# Side-chain swaps in a nanobody against a CENP-V/GFA domain protein

The starting design was a 116-residue nanobody (VHH), modelled with all three CDRs and part of its framework against the strands and loops of a CENP-V/GFA domain-containing protein from Sphingomonadales. All structures and outcomes were computed, and none was measured in an assay.

Target sequence: MTSRIAHCHCRQLQITTSGEPYAVVMCHCRGCQQRTGAPFGVGAYFKLSDYKIAGKSNPYVRTGASGSPFENRFCPDCGTTVYWLTPFHPDGIGIATGCFEGDDLPAPSRSVWESERHQWVDVPAKDRWLEGRGGAKVAE

Starting nanobody: EVQLVESGGGLVQPGRSLTLSCAASGFTSDPIKMGWYRQAPGKQRELVAAIVLNYPSYADSVKGRFTISRDNAKNSIYLQMNSLRPEDTALYYCAALEADEGTLYWGQGTQVTVSS

Structure prediction before any mutation:
């Protein structure tokens, strides 16, 4: 059973995970760009049974590109957004992959909102969408 | 201390209805996620319905038959289960994710049995 730890910069907010994420998603939407300060974000999604959170977090609720809300949870001490909740993943949370120690998370299997992708960003995922899933796909 | 207490389970015939209740107490702030899970004998616990950011979501197997609702005044959530089927037989758990420290709480469960 794989065990991993994700944490904020100051380590006050931590998440211990067990097993593999059920999805690793690369997202190019403006909200994810603003959340990370980079041209995209990558989230690993874990079921309720597969994570344990420790430490305090503060919320920032935003409307995602699809119109559905996201609640980002960030460390009040250092500001790092470590995880988020969304109705799209009612049995889980998204954890920012950059917060994990080590480099053994699976690569993204899905890329979404590529209509907002910066032209110099290469995408390793095969399941590619111009918007959210169910919308237009990126042409091969 | 945080407590989640389920009620409303029982034995019912197929096609009938049942309402589950979950009374939450001891939270210092509203939970960011509340939901119903179920576990049938020999199976893994699975999501039935949840309210996340005031949006209800449902497992495919219960869509159109079950409705989750929340009464903030009573600090309770409900699961209205219509058109019950034998495969809905399970122990039903209430779960809540506490906002500030992300602690996950579970109730003790209430049994629902659907049979002739």

Residues were numbered sequentially along each chain, not by an antibody scheme. In CDR1, I32 and K33 rested on target L85, and K33 hydrogen-bonded to the backbone of target P90. CDR2 covered target P69 to E71, T86, P87 and P90, while CDR3 reached target L48, G55 to S57 and R73. Framework residues Y37, L47 and W106 together met target L48, P90 and D91.

Each mutant was made from the best design so far, called the baseline, and compared with it. All swaps were in the binder.

## K33Y

In the K33Y mutant, the predicted bond with the target was weaker than in the baseline. Tyrosine kept the hydrogen bond to the target P90 backbone but leaned on target L48 instead of L85. Binder Y37 lost contact with L48, and CDR3 lost its backbone hydrogen bonds to target R73 and S57, suggesting that the ring was accommodated here at a cost elsewhere.

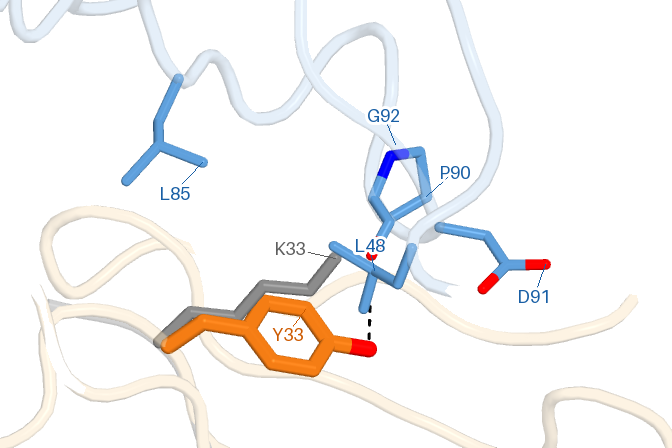
K33Y near target L48, L85, P90 and D91, with the old side chain gray, the new one orange and target residues blue. Only one of the repeated predictions is pictured each time, with dashes for its possible hydrogen bonds; the discussion ignores those that don't recur across predictions.

## G102Y

G102Y left the nanobody a stronger predicted binder. The CDR3 glycine had only grazed target I53 and Y83. Tyrosine lay against target strand residues Y51, R73, Y83, L85 and I93, hydrogen-bonded to E71, and made a backbone hydrogen bond to Y51. Contacts shifted elsewhere too, with binder K33 leaving target L85. The gain probably came from a ring covering a largely hydrophobic patch with a polar partner at its edge. This mutant became the baseline.

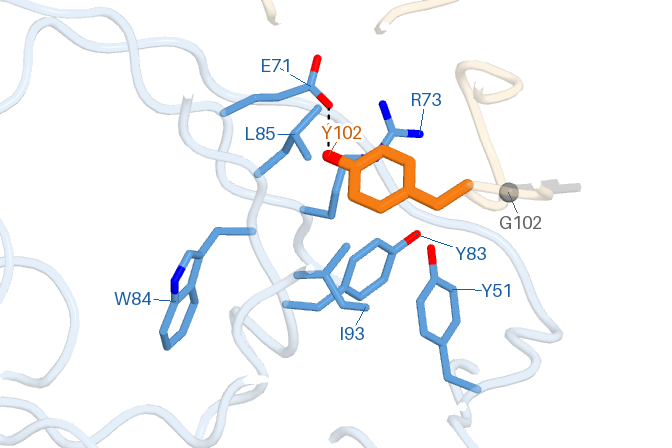
G102Y among target Y51, E71, R73, Y83, L85 and I93, with the old binder laid onto the new pose.

## I32F and Y55D

With I32F and Y55D, the modelled complex seemed far more loosely bound. Binder I32 had touched target L85, and Y55 in CDR2 had covered target S68, P69 and P87. The mutant could not be placed reliably. Crowding by phenylalanine or the loss of a ring against the prolines could have been responsible, but the swaps were not separated.

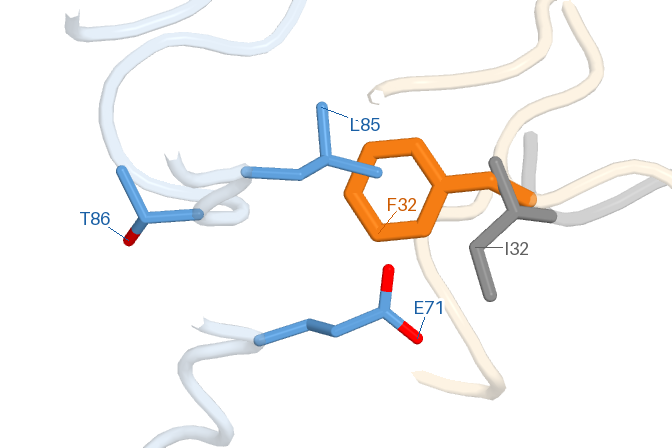
I32F laid onto the earlier pose, near target E71, L85 and T86.

## A50F and E101I

Relative to the baseline, A50F with E101I was predicted to strongly disfavor complex formation. Binder A50 in CDR2 had only brushed target P90, and E101 in CDR3 had skimmed target Y51, I53 and G55. No dependable binding geometry emerged, and these light contacts did not explain so large a loss.

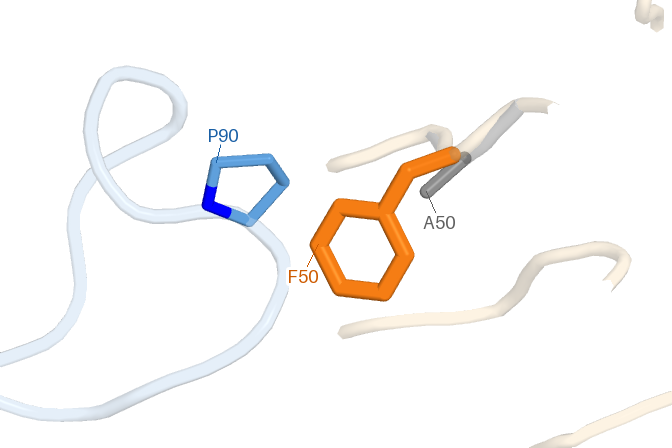
A50F laid onto the earlier pose, beside target P90.

## D100Q

D100Q was a roughly affinity-neutral change in the prediction and was not kept. The CDR3 aspartate had formed a salt bridge with target R73 and a backbone hydrogen bond to target Y83. Glutamine made only glancing contact with these and target S57, so the salt bridge appeared dispensable in this baseline.

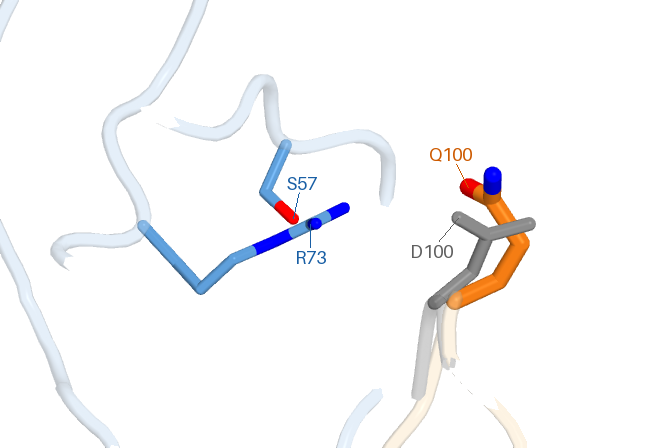
D100Q beside target S57 and R73.

## S57L

In the S57L mutant, the computed bond with the target was weaker than in the baseline. Binder S57 in CDR2 had touched target P90, and leucine reached P87 as well. However, binder V52 lost its packing against target P90, as did Y37 against target D91. The larger side chain may have gained its contact by displacing others.

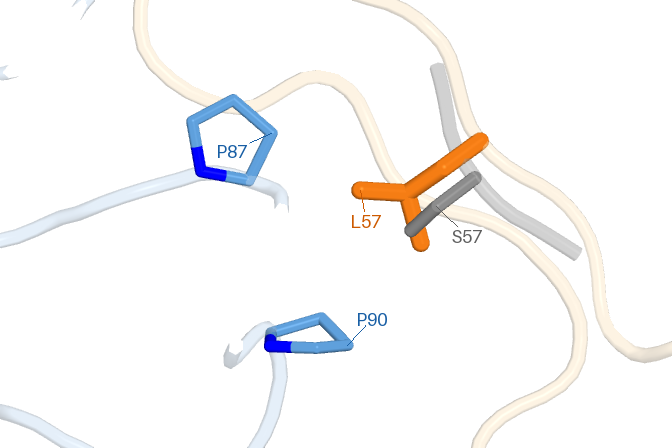
Binder S57L beside target P87 and P90.

## V52Y

V52Y left the nanobody a far weaker predicted binder. The CDR2 valine had nestled among target L85, P87 and P90, whereas the mutant had no trustworthy placement. A space suited to a compact, branched side chain was probably too small for tyrosine.

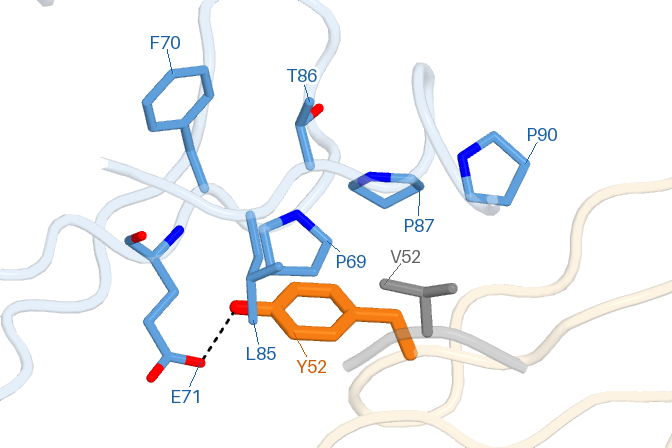
V52Y near target P69 to E71, L85 to P87 and P90.

## S57D

With S57D, the modelled complex seemed far more loosely bound. Binder serine had sat against target P90, but the position of aspartate remained uncertain. A charge is poorly suited to the nonpolar face of a proline. Together with S57L, this suggested a preference for a small, neutral residue.

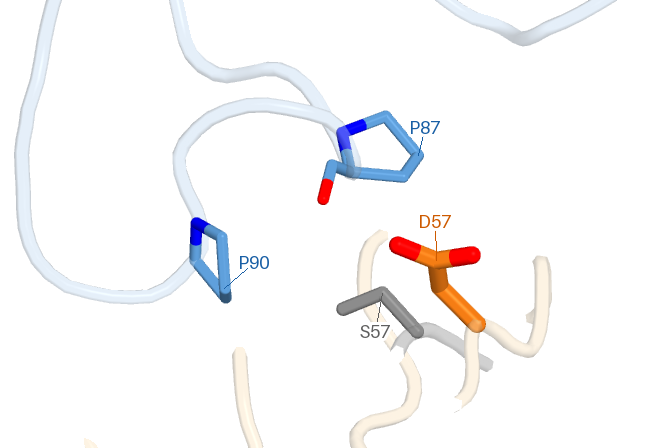
Binder S57D beside target P87 and P90.

## D100E and E101T

Relative to the baseline, D100E with E101T seemed to leave predicted complex formation about unchanged, and the pair was not kept. Binder E100 lacked the aspartate's salt bridge to target R73 and backbone hydrogen bond to Y83, while T101 only grazed target I53. New contacts may have compensated: the binder A99 backbone bonded to target R73, and binder Y102 reached target I53.

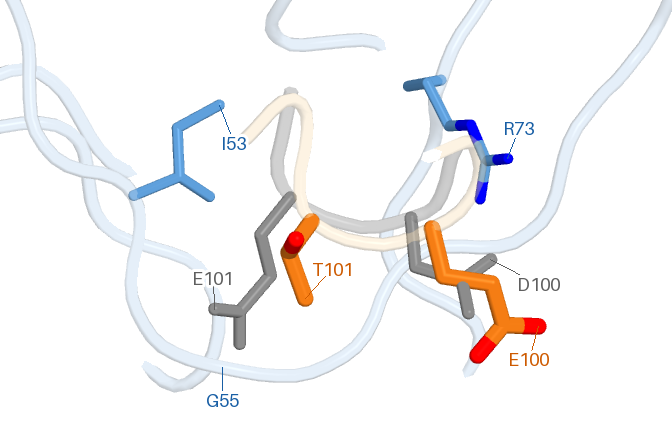
D100E and E101T near target I53, G55 and R73.

## K33Y

Made in the baseline carrying Y102, K33Y was predicted to be an affinity-enhancing change. Lysine had touched target L48, whereas tyrosine spanned L48, L85 and P90 and preserved the hydrogen bond to the P90 backbone. This time no contacts were lost elsewhere. The two backgrounds differed only at binder position 102, so Y102 may have settled the binder in a way that let the new ring fit. This mutant became the baseline.

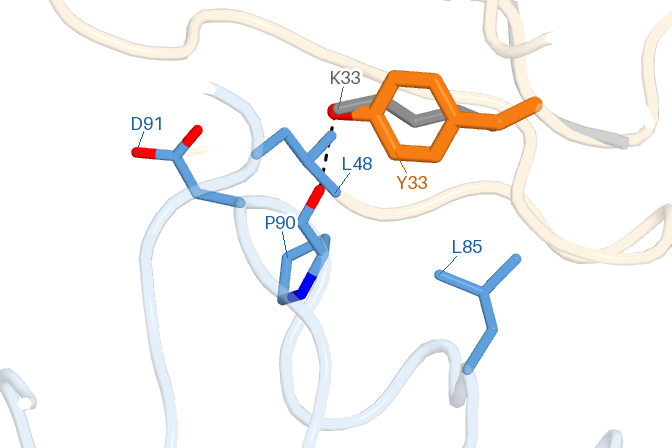
K33Y among target L48, L85, P90 and D91.

## I32F and E101I

In the mutant with I32F and E101I, the expected bond with the target was far weaker than in the baseline. Binder I32 had rested on target L85 and E101 had brushed target I53, but the new complex could not be modelled with confidence. Each swap had now appeared in two strongly unfavorable pairs, although neither had been tested alone.

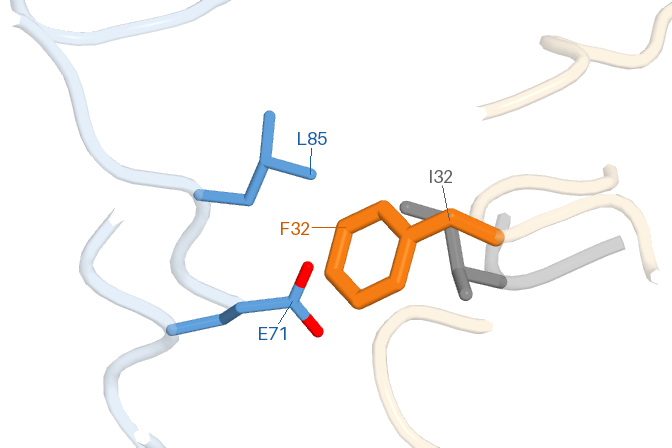
I32F beside target E71 and L85.

## Y33L and A99L

Y33L with A99L left the nanobody a far weaker binder in the prediction. Binder L33 retained target L48 but lost L85, P90 and the hydrogen bond. Binder L99, like alanine, stayed peripheral, grazing target E71 and R73. The contacts pointed toward the missing tyrosine, though a cost from L99 could not be excluded.

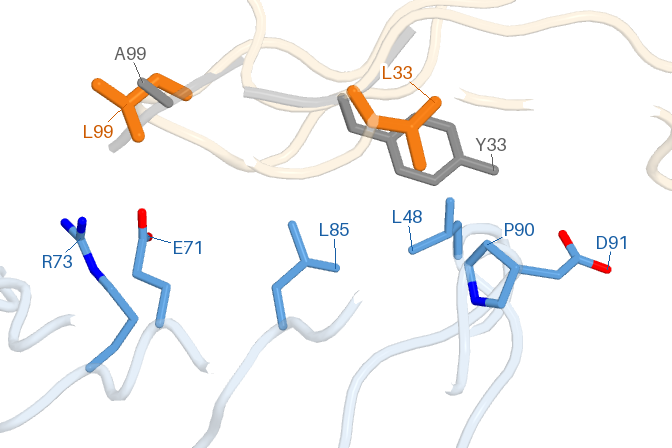
Y33L and A99L with target L48, E71, R73, L85 and P90.

## A99G and D100E

With A99G and D100E, the modelled complex seemed more tightly bound. Binder G99 gave up alanine's light touch on target R73. E100 kept the salt bridge to R73 and added hydrogen bonds to the target S57 backbone and, through its own backbone, to target Y83. Binder Y102 gained a bond to the target E71 backbone, while Y55 lost target S68. Because D100E had been neutral alongside E101T, glycine's flexibility may have helped position the longer acid. Both swaps entered the baseline.

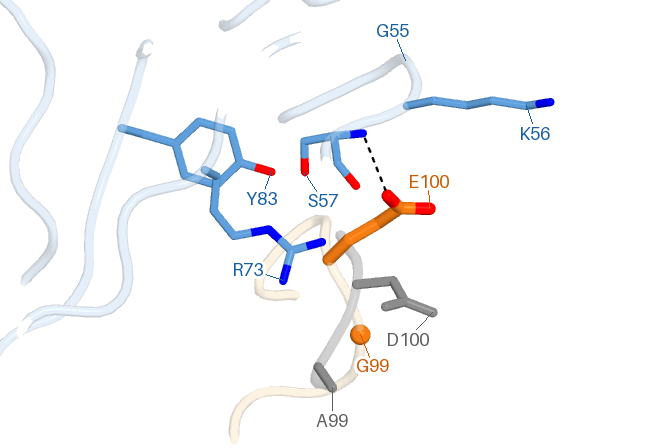
A99G and D100E near target G55 to S57, R73 and Y83.

## E100W

Relative to the baseline, E100W was predicted to disfavor complex formation. Tryptophan lay against target R73 and kept the backbone hydrogen bond to Y83, but lost the salt bridge and the bond to target S57. Binder Y102 also lost its bond to the target E71 backbone. Since D100Q had removed the charge without penalty, bulk or the wider loss of hydrogen bonds seemed a likelier cause than charge alone.

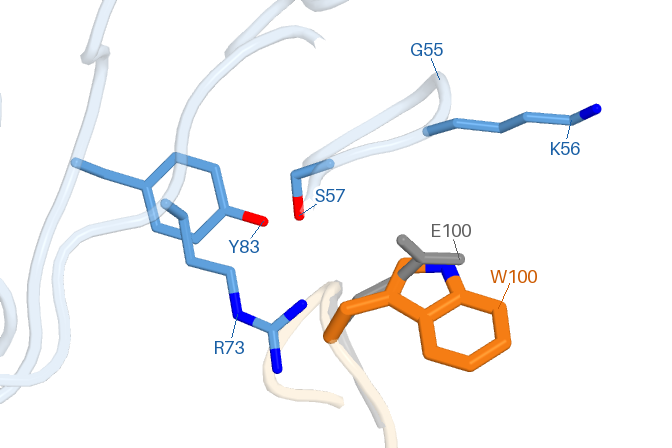
E100W near target G55 to S57, R73 and Y83.

## E100D and L104E

E100D with L104E was computed to be a strongly affinity-reducing change. Binder E100 had linked target S57, R73 and Y83, and L104 in CDR3 had covered target L48 and S49. No reliable arrangement was found for the mutant. Earlier baselines had tolerated D100, so a new charge beside hydrophobic L48 was the more plausible, though unproven, cause.

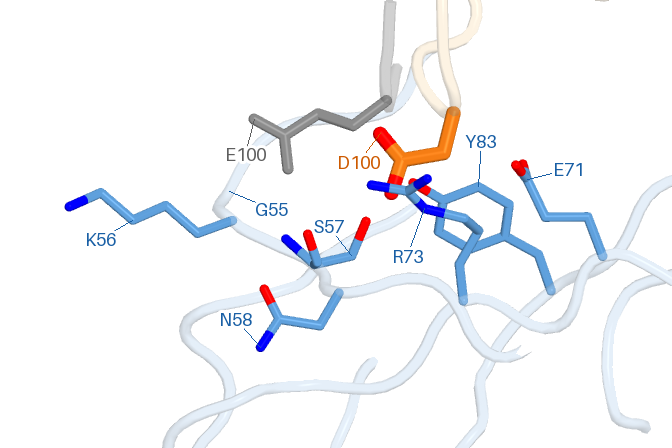
E100D laid onto the earlier pose, near target G55 to N58, R73 and Y83.

## Y33P

In the Y33P mutant, the predicted bond with the target was far weaker than in the baseline, and the binder's placement was uncertain. Proline probably could not reproduce tyrosine's reach across target L48, L85 and P90, and it had no donor for the hydrogen bond to P90. It may also have distorted the CDR1 backbone.

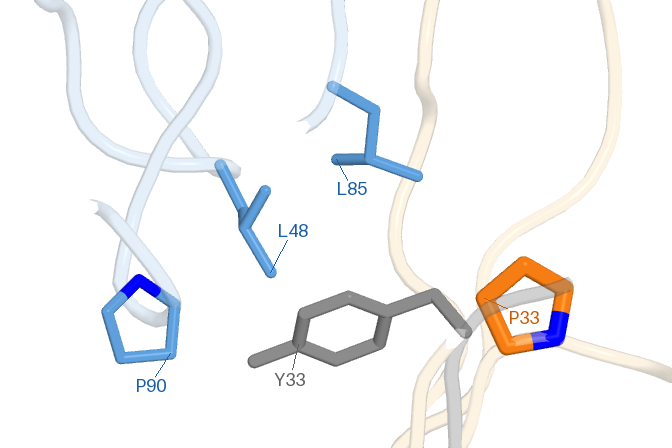
Y33P laid onto the earlier pose, among target L48, L85 and P90.

## Y102G

Y102G left the nanobody a far weaker predicted binder. Glycine only skimmed target I53 and Y83, giving up the ring's packing and the hydrogen bonds to target Y51 and E71. Binder Y33 also lost target L85 and P90, supporting the idea that its fit depended on Y102. New polar contacts, including a salt bridge from binder E100 to target K56, did not make up the loss.

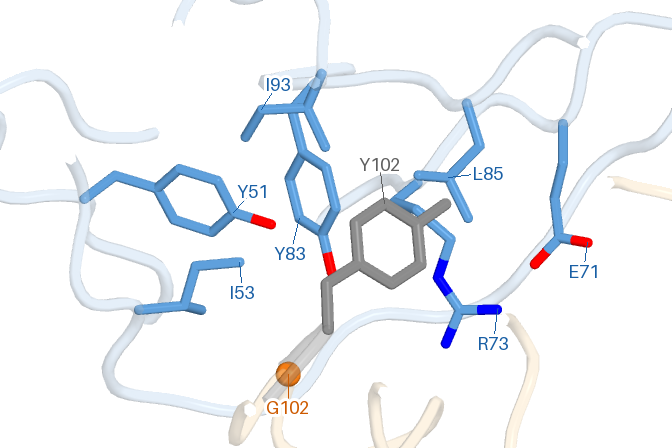
Y102G among target Y51, I53, E71, Y83, L85 and I93.

## L53F and Y102F

With L53F and Y102F, the modelled complex seemed far more loosely bound. Binder F102 kept much of the ring packing and the backbone bond to target Y51, but lost target I93 and the hydrogen bonds to E71. In CDR2, F53 traded target F70 for P87, and neighboring V52 lost target L85 and T86. The missing hydroxyl, the added CDR2 bulk or both could have been responsible.

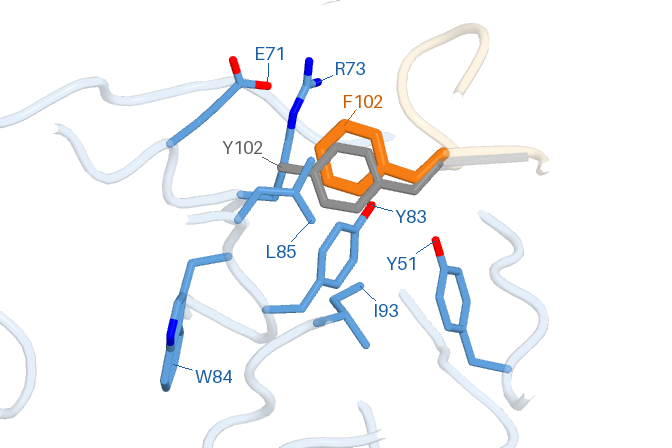
Y102F among target Y51, E71, R73, Y83, L85 and I93.

## The final design and what the predictions favored

The best design carried K33Y, A99G, D100E and G102Y. Its interface was modelled with confidence, and its predicted binding was far better than that of the start.

Final nanobody: EVQLVESGGGLVQPGRSLTLSCAASGFTSDPIYMGWYRQAPGKQRELVAAIVLNYPSYADSVKGRFTISRDNAKNSIYLQMNSLRPEDTALYYCAALEGEEYTLYWGQGTQVTVSS

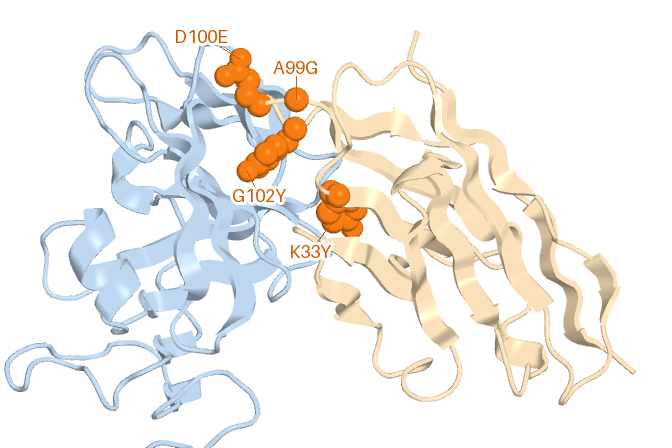
The whole final complex, with the target pale blue, the binder pale orange and side chains that differ from the start as orange spheres.

The predictions favored two binder tyrosines around target L85. Y102 covered the strand patch of target Y51, Y83, L85 and I93 while hydrogen-bonding to E71. Y33 bridged target L48, L85 and P90, but helped only once Y102 was present. Glycine and glutamate at binder positions 99 and 100 were favored as a pair, with the acid engaging target R73 and S57.

Against the target's P87 to P90 loop, the predictions preferred compact valine at binder position 52 and small, neutral serine at 57. They argued against more bulk at either site, an acid at 57, proline at 33, tryptophan at 100 and glycine at 102. Keeping binder I32, A50, L53, Y55 and L104, and avoiding isoleucine at 101, also seemed prudent, although that evidence came only from paired swaps.